# Editing a nanobody against a carrier domain

A methionine projects from a helix in the middle of this site, with acidic residues farther along the helix and a loop nearby. The target is a carrier domain-containing protein from Actinomycetes, and the binder is a 125-residue nanobody. All structures here are computed, so every effect on binding is a prediction, not a measurement.

Target sequence: MVVRERLAAMVATASDGAVTAKEALAATVPLSALGVTSLAQMRLIDAVETEFGVEIDLSGEGFDLLDDLDALERYIAASGRSGS

Starting nanobody: EVQLVESGGGLVQAGGSLRLFCAASGFTEPILFMAWLRQAPGKRREWVAYIKIFGRTLYADSVRDRFTISRDNAKNTVSLQMNSLKPEDTAIYFCAANNNLGRRGPGREEGYEHWGQGTQVTVSS

Predicted structure:
């Protein structure tokens, strides 16, 4: 499964179906504008860190990762390929 | 009414250990981040560690491997075990929490809406 499609499925799971995988993939607005709550975003972060073995560093300015599947996908790719 | 109450601060000799506690009450929504920040004399308040609602942690480089943050979600408490203390760790330590993801991250003081009054930790050489 393509990483973006996997992330969309994780959004659906994290939001308890409030936002479907299809809606997440098709989104042209931030996920929070579709109804993904802060708690659901935290569930998504936890699931991503667990599945992809990455640490999402929220100490910086990149909080937009939580609203944007493309940004999150790029973050995962950079974290997994840096220095290897 | 939301309250955070710190305890466990004190005077300790360099190389010693101390455990801080923070109890949160009055929250009606899940607490997404709990954190410890510190302010040394004459310096800005700086982030020390945070722990996310599902247990994952992040530490400032200066305390990594010496400090351990943990939380009890059933009791809404967070603790900071501080080992191998150095005089540079002397500061007022603040418990902080938020139940909302803003555009400011948990590694910044601006990322927290709720604060305790602080507990003094003094490390003598």
């Amino acid at each position: 499964m393509v990483v973006r499609e996997r992330l969309a499925a994780m959004v659906a799971t994290a939001s308890d179906g409030a936002v479907t995988a299809k809606e997440a993939l098709a989104a042209t607005v931030p996920l929070s504008a579709l109804g993904v709550t802060s708690l659901a975003q935290m569930r998504l972060i936890d699931a991503v860190e667990t599945e992809f073995g990455v640490e999402i560093d929220l100490s910086g300015e990149g909080f937009d990762l939580l609203d944007d599947l493309d940004a999150l996908e790029r973050y995962i790719a950079a974290s997994g390929r840096s220095g290897s | 009414e939301v309250q955070l109450v710190e305890s466990g601060g004190g005077l300790v000799q360099a190389g010693g250990s101390l455990r801080l506690f923070c109890a949160a009450s009055g929250f009606t929504e899940p607490i997404l981040f709990m954190a410890w920040l510190r302010q040394a004399p004459g310096k800005r308040r700086e982030w020390v560690a945070y722990i996310k609602i599902f247990g994952r942690t992040l530490y400032a480089d200066s305390v990594r491997d010496r400090f351990t943050i943990s939380r009890d979600n059933a009791k809404n408490t967070v603790s900071l075990q501080m080992n191998s203390l150095k005089p540079e760790d002397t500061a007022i330590y603040f418990c902080a929490a938020n139940n909302n993801l803003g555009r400011r991250g948990p590694g910044r003081e601006e990322g927290y809406e709720h604060w305790g009054q602080g507990t003094q930790v003094t490390v003598s050489s």

Numbering is sequential along each chain, with no antibody scheme, making that methionine target M42. Target residues are always labelled as such; all others are the binder's. Each mutant is made from and compared with the parent, the best design so far.

## Mutant 1

Q: In CDR2, R56 forms salt bridges with target D46 and E49 and a hydrogen bond with target T50. In CDR3, G105 grazes the target loop. What does R56→Y + G105→V do?

A: The mutant ranks lower, and the parent stays. No reliable pose emerges. Losing a positive charge beside two acids is a plausible cause, though the valine may contribute.

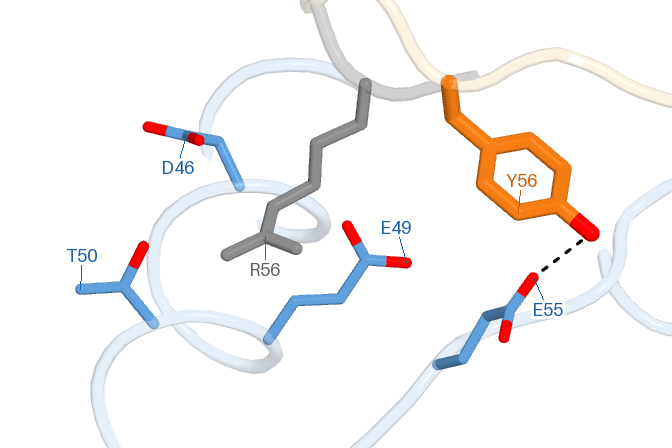
R56→Y near target D46, E49, T50 and E55, with the old side chain gray, the new one orange and target residues blue. Dashes in these pictures mark polar contacts in a single prediction; the description keeps to bonds found in a majority of the models.

## Mutant 2

Q: F33 in CDR1 rests against target M42 and L58. In CDR3, L101 contacts target S38, Q41, M42 and F63, while G107 brushes the target loop. How does F33→D + L101→I + G107→E fare?

A: It is predicted to be damaging and is dropped. The binder cannot be placed with confidence. Added acids may suit this partly greasy, partly acidic surface poorly, but no edit is isolated.

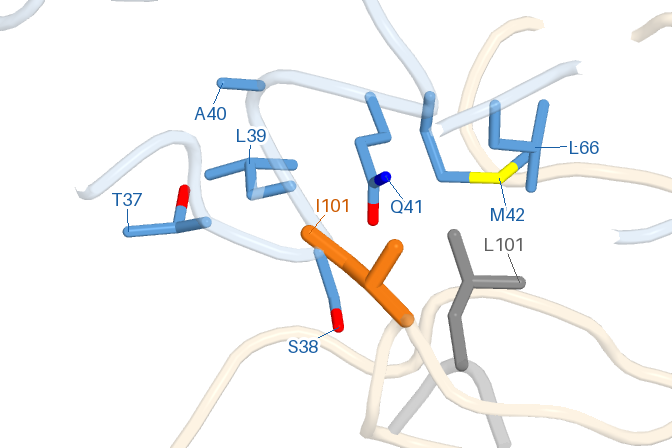
L101→I, overlaid on the parent's pose, near target S38, Q41, M42 and L66.

## Mutant 3

Q: F54 in CDR2 lies against target M42, R43 and D46. R56 pairs with the helix acids, and L101 sits between target M42 and F63. What follows from F54→E + R56→Y + L101→H?

A: These edits are expected to reduce affinity, so the parent stands. The pose is uncertain. Two hydrophobic side chains turn polar and a cation disappears, any of which could matter.

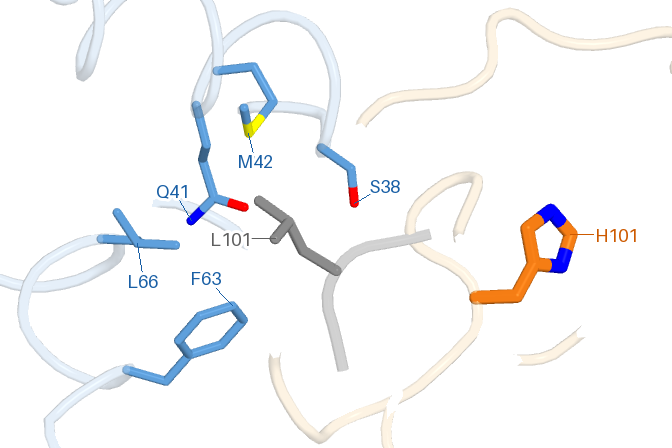
L101→H, overlaid on the parent's pose, near target S38, M42 and F63.

## Mutant 4

Q: In CDR3, N100 skims target S38, and P106 leans on target L58 and F63. What comes of N100→V + P106→L?

A: This mutant ranks higher and becomes the parent. V100 makes no lasting contact. L106 keeps proline's partners and adds a backbone hydrogen bond with target L58. Leucine has the backbone NH that proline lacks, a likely benefit, although the two edits are not separated.

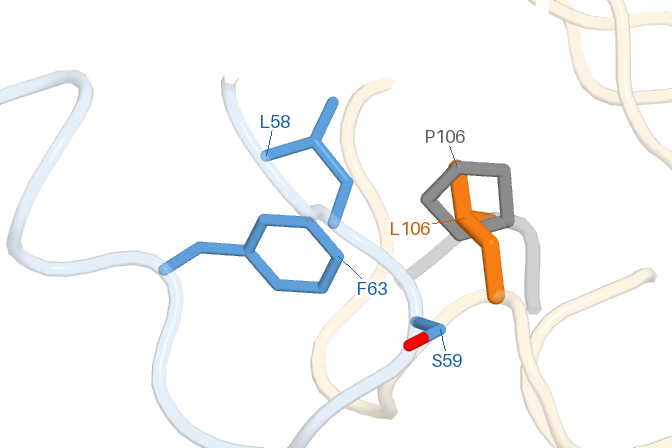
P106→L beside target L58, S59 and F63.

## Mutant 5

Q: F54 now covers target L39, M42, R43 and D46. What is the effect of F54→L alone?

A: It is predicted to be severely damaging and is discarded. No dependable pose remains. Since leucine is also hydrophobic, this stretch of helix probably favors the broad, flat ring.

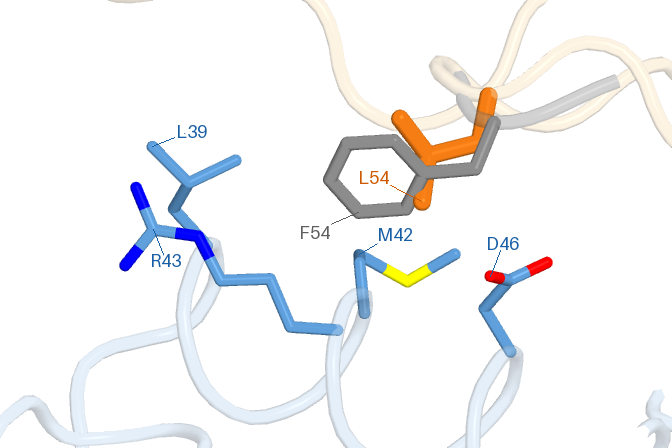
F54→L beside target L39, M42, R43 and D46.

## Mutant 6

Q: In CDR2, K52 and I53 both touch target M42, and K52 pairs with target E49. R104 in CDR3 grazes target F63. Where does K52→R + I53→L + R104→Y rank?

A: Higher, and all three edits carry forward. R52 bridges target D46 and E49 while lying against target M42 and I45. L53 and Y104 make only glancing contact. The L101 backbone regains a hydrogen bond to target S38 seen in the starting design, while R56 loses its bond to target T50. Arginine's wide charged tip, able to span both acids, may explain the gain, though it is not tested alone.

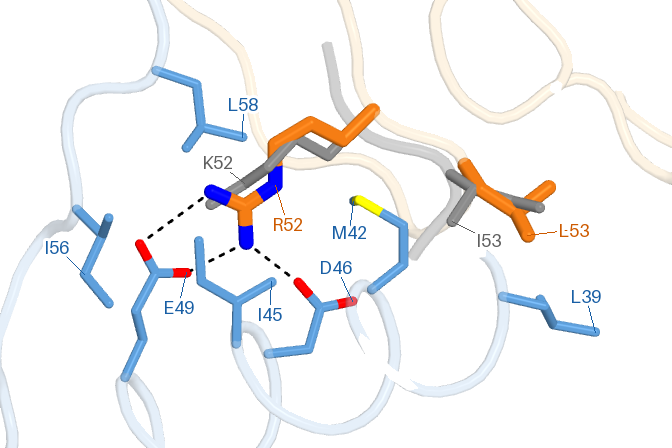
K52→R + I53→L near target L39, M42, I45, D46 and E49.

## Mutant 7

Q: L32 in CDR1 meets target S38, L39 and M42, and F33 meets target M42 and L58. G107 shares a backbone hydrogen bond with target S59. What happens with L32→F + F33→I + G107→D?

A: The mutant ranks far lower and is set aside. F32 keeps leucine's partners, but I33 and D107 hold no steady contact. R52 reaches target L58, while Y50 in CDR2 and framework W47 lose their hold on the target loop. A loosened grip there probably accounts for the drop.

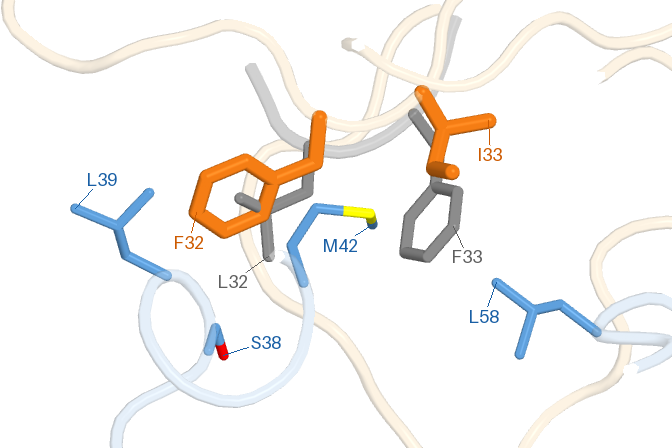
L32→F + F33→I near target S38, L39, M42 and L58.

## Mutant 8

Q: L32 sits against target S38, L39 and M42, and G105 lightly touches target L58, S59 and G60. How does L32→F + G105→D compare?

A: The pair is expected to reduce affinity and is not kept. F32 meets the same residues, and D105 only brushes target S59. L101 gains contact with target M42 but loses its hydrogen bond to target S38. Either the larger ring or the new charge might nudge CDR3.

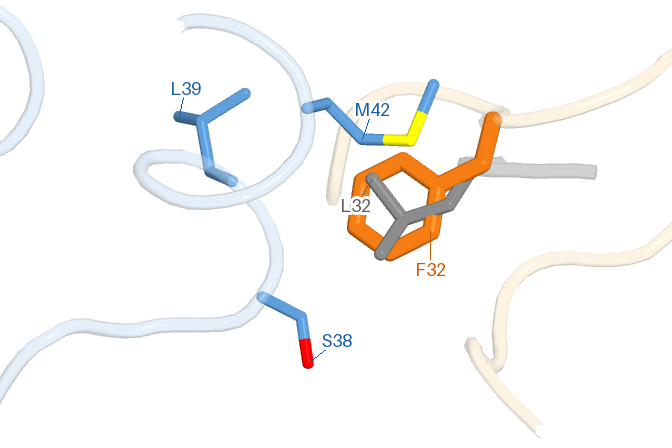
L32→F beside target S38, L39 and M42.

## Mutant 9

Q: R52 lies along target M42 and I45 and pairs with target D46 and E49. What does R52→W do?

A: It is expected to reduce affinity sharply, so R52 stays. Modelling yields no convincing complex. Tryptophan cannot form salt bridges, and its rigid bulk may fit badly between the target's helix and loop.

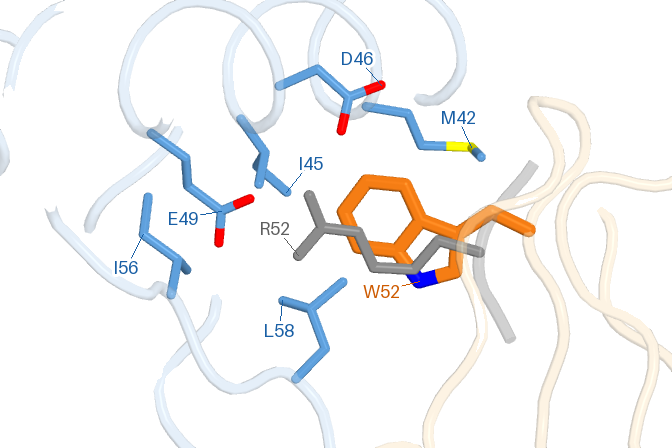
R52→W near target M42, I45, D46 and E49.

## Mutant 10

Q: L32 and F54 flank target M42, F54 also touches target R43 and D46, and G107 bonds to the backbone of target S59. What results from L32→F + F54→R + G107→T?

A: This mutant ranks far lower, leaving the parent in place. Its pose is unresolved. Removing the F54 ring is a likely cause, given mutant 5, and arginine there might also repel target R43. The other edits could add to the cost.

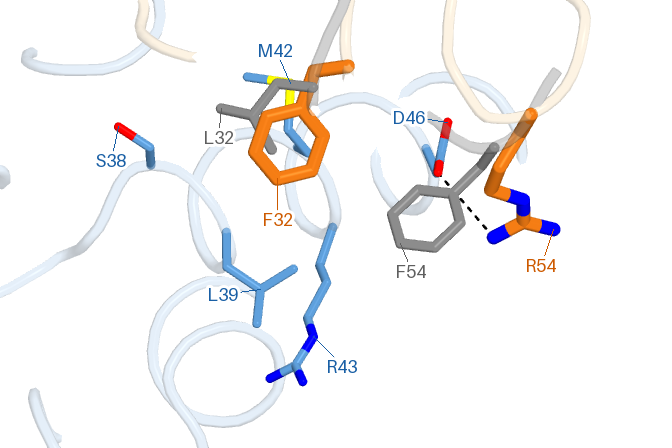
L32→F + F54→R near target L39, M42, R43 and D46.

## Mutant 11

Q: G105 makes only faint contact with target L58, S59 and G60. What is predicted for G105→S?

A: The edit is predicted to be advantageous and joins the parent. S105 hydrogen-bonds to the backbone of target S59 and nestles against target S59, G60 and F63. R52 shifts from target I45 to target L58. A small hydrogen-bond donor seems to suit this loop; the valine and aspartate tried earlier offer no such hydroxyl.

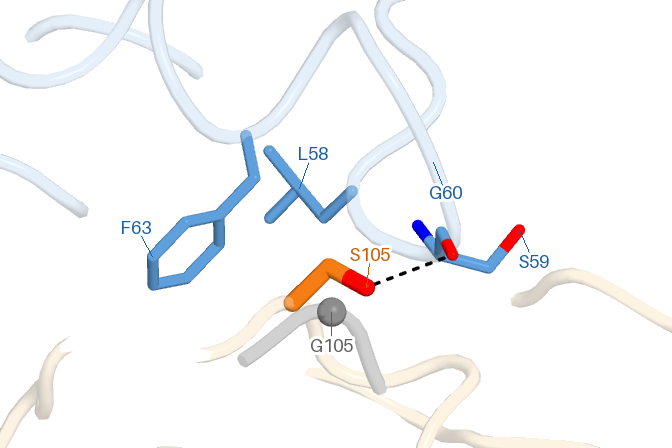
G105→S beside target L58, S59, G60 and F63.

## Mutant 12

Q: Binder L58 in CDR2 rests on target D57, and G102 in CDR3 skims target F63. How does L58→K + G102→T fare?

A: It ranks lower, and the parent is unchanged. K58 forms a salt bridge with target E55, and T102 stays peripheral. F54 and R103 gain contacts, but S105 no longer fits snugly against target S59 and G60, and R52 leaves target L58. Those losses may outweigh the new charge pair.

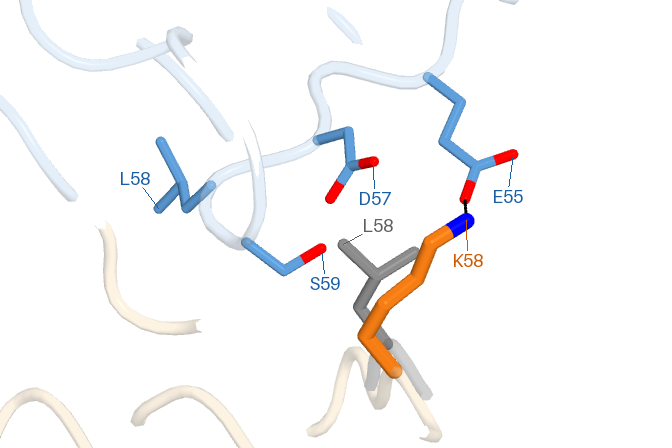
Binder L58→K near target E55, D57, L58 and S59.

## Mutant 13

Q: F33 and R52 both contact target M42 and L58, R52 also bridges the helix acids, and Y104 brushes target F63. What follows from F33→L + R52→N + Y104→G?

A: The combination is predicted to be highly damaging and is dropped. No trustworthy pose is found. Short, neutral asparagine cannot replace arginine's salt bridges, which fits mutant 9, though losing two aromatic rings may also count.

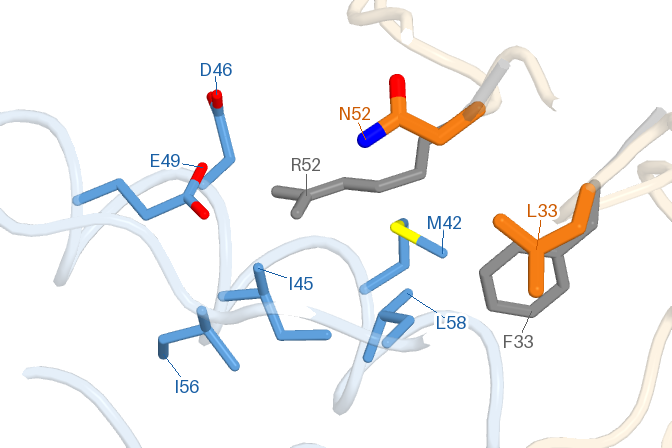
R52→N + F33→L near target M42, D46, E49 and L58.

## Mutant 14

Q: Y50 hydrogen-bonds to the backbone of target L58 and lies against target L58 and S59. V100 grazes target S38. Where does Y50→W + V100→A rank?

A: Far lower, so neither edit is kept. A100 still grazes target S38, but W50 has no stable contact. Although F54 gains target M42, W47, R52 and binder L58 all lose contacts with the target loop. Trading tyrosine's hydroxyl for a bulkier ring is the likelier cause.

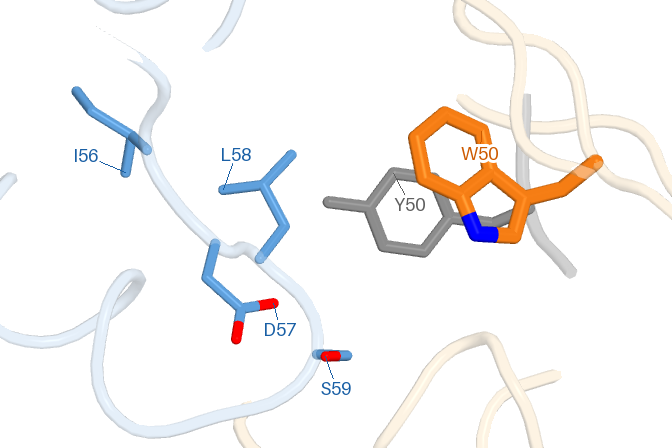
Y50→W near target I56, D57, L58 and S59.

## Mutant 15

Q: V100 and Y104 lightly touch target S38 and F63 respectively, and S105 bonds to target S59. What happens when V100→N + Y104→R + S105→G restores their starting residues?

A: Affinity is expected to fall, and the parent stays. N100 and R104 remain marginal, while G105 only skims the loop. R103 gains a salt bridge with target D67, but R52, binder L58 and L101 lose loop contacts. Mutant 11 suggests that the missing serine explains at least part of the decline.

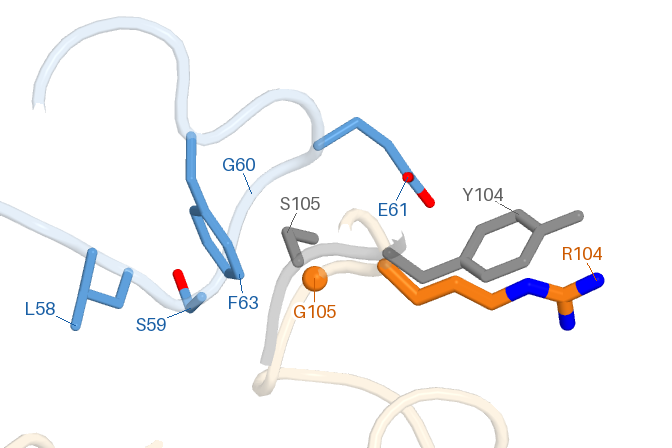
S105→G + Y104→R near target S59, G60, E61 and F63.

## Mutant 16

Q: F33 touches target M42 and L58, binder L58 touches target D57, and N98 in CDR3 has no regular target partner. What does F33→Y + L58→K + N98→D do?

A: It is expected to enhance affinity and becomes the parent. K58 lies along target E55 and D57, forming a salt bridge with the former. Y33 only brushes target M42, and D98 has no steady contact. R52 gains a hydrogen bond to the backbone of target I56, R56 regains its bridge to target D46, and L101 leaves target Q41. The richer polar network may help, but L58→K also appears in lower-ranking mutant 12, so lysine alone cannot take the credit.

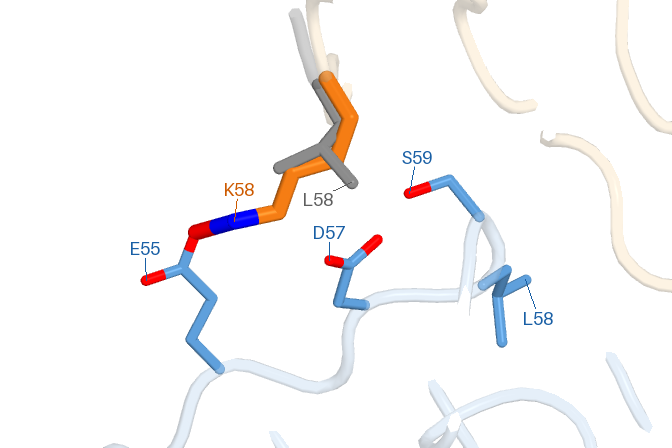
Binder L58→K near target E55, D57, L58 and S59.

## Mutant 17

Q: L101 sits among target S38, M42, F63 and L66, with its backbone bonded to target S38. What is the effect of L101→G?

A: The mutant ranks far lower, and L101 is retained. No clear pose emerges. Glycine could still make the backbone bond, so the cost probably comes from uncovering a hydrophobic patch or making CDR3 more flexible.

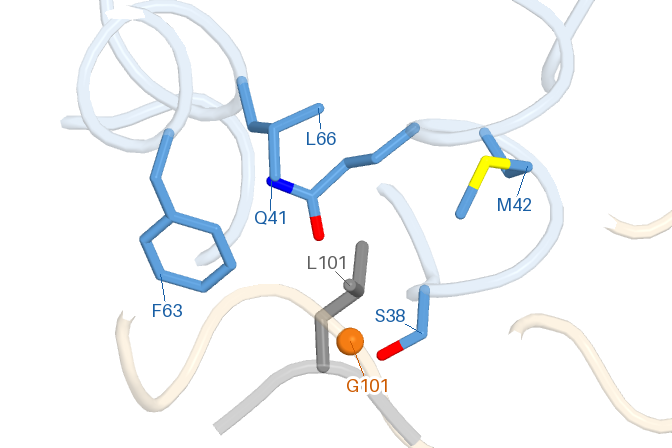
L101→G, overlaid on the parent's pose, near target S38, M42, F63 and L66.

## What this target wants

Mutant 16 is the best design overall and ranks far higher than the start, with a confidently predicted interface. It carries F33→Y + K52→R + I53→L + L58→K + N98→D + N100→V + R104→Y + G105→S + P106→L.

Final nanobody: EVQLVESGGGLVQAGGSLRLFCAASGFTEPILYMAWLRQAPGKRREWVAYIRLFGRTKYADSVRDRFTISRDNAKNTVSLQMNSLKPEDTAIYFCAADNVLGRYSLGREEGYEHWGQGTQVTVSS

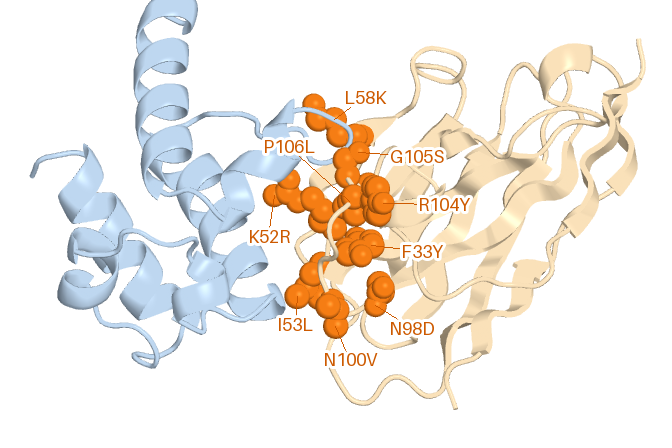
The final complex, with the target pale blue, the binder pale orange and side chains that differ from the start as orange spheres.

Around target M42, the predictions favor hydrophobic cover: an aromatic F54 against the helix, L101 reaching toward target F63 and L66, and L32 beside target L39. Facing the acids, they favor long, positive side chains: R52 and R56 for target D46 and E49 and, less certainly, K58 for target E55. Along the target loop, they favor backbone hydrogen bonds, supplied by the hydroxyls of Y50 and S105 and the main chain of L106.

Single edits give the clearest warnings: the predictions disfavor leucine at 54, tryptophan at 52 and glycine at 101. Combined edits argue more tentatively against tryptophan at 50, phenylalanine at 32, a nonaromatic residue at 33, and replacing R56 or G107.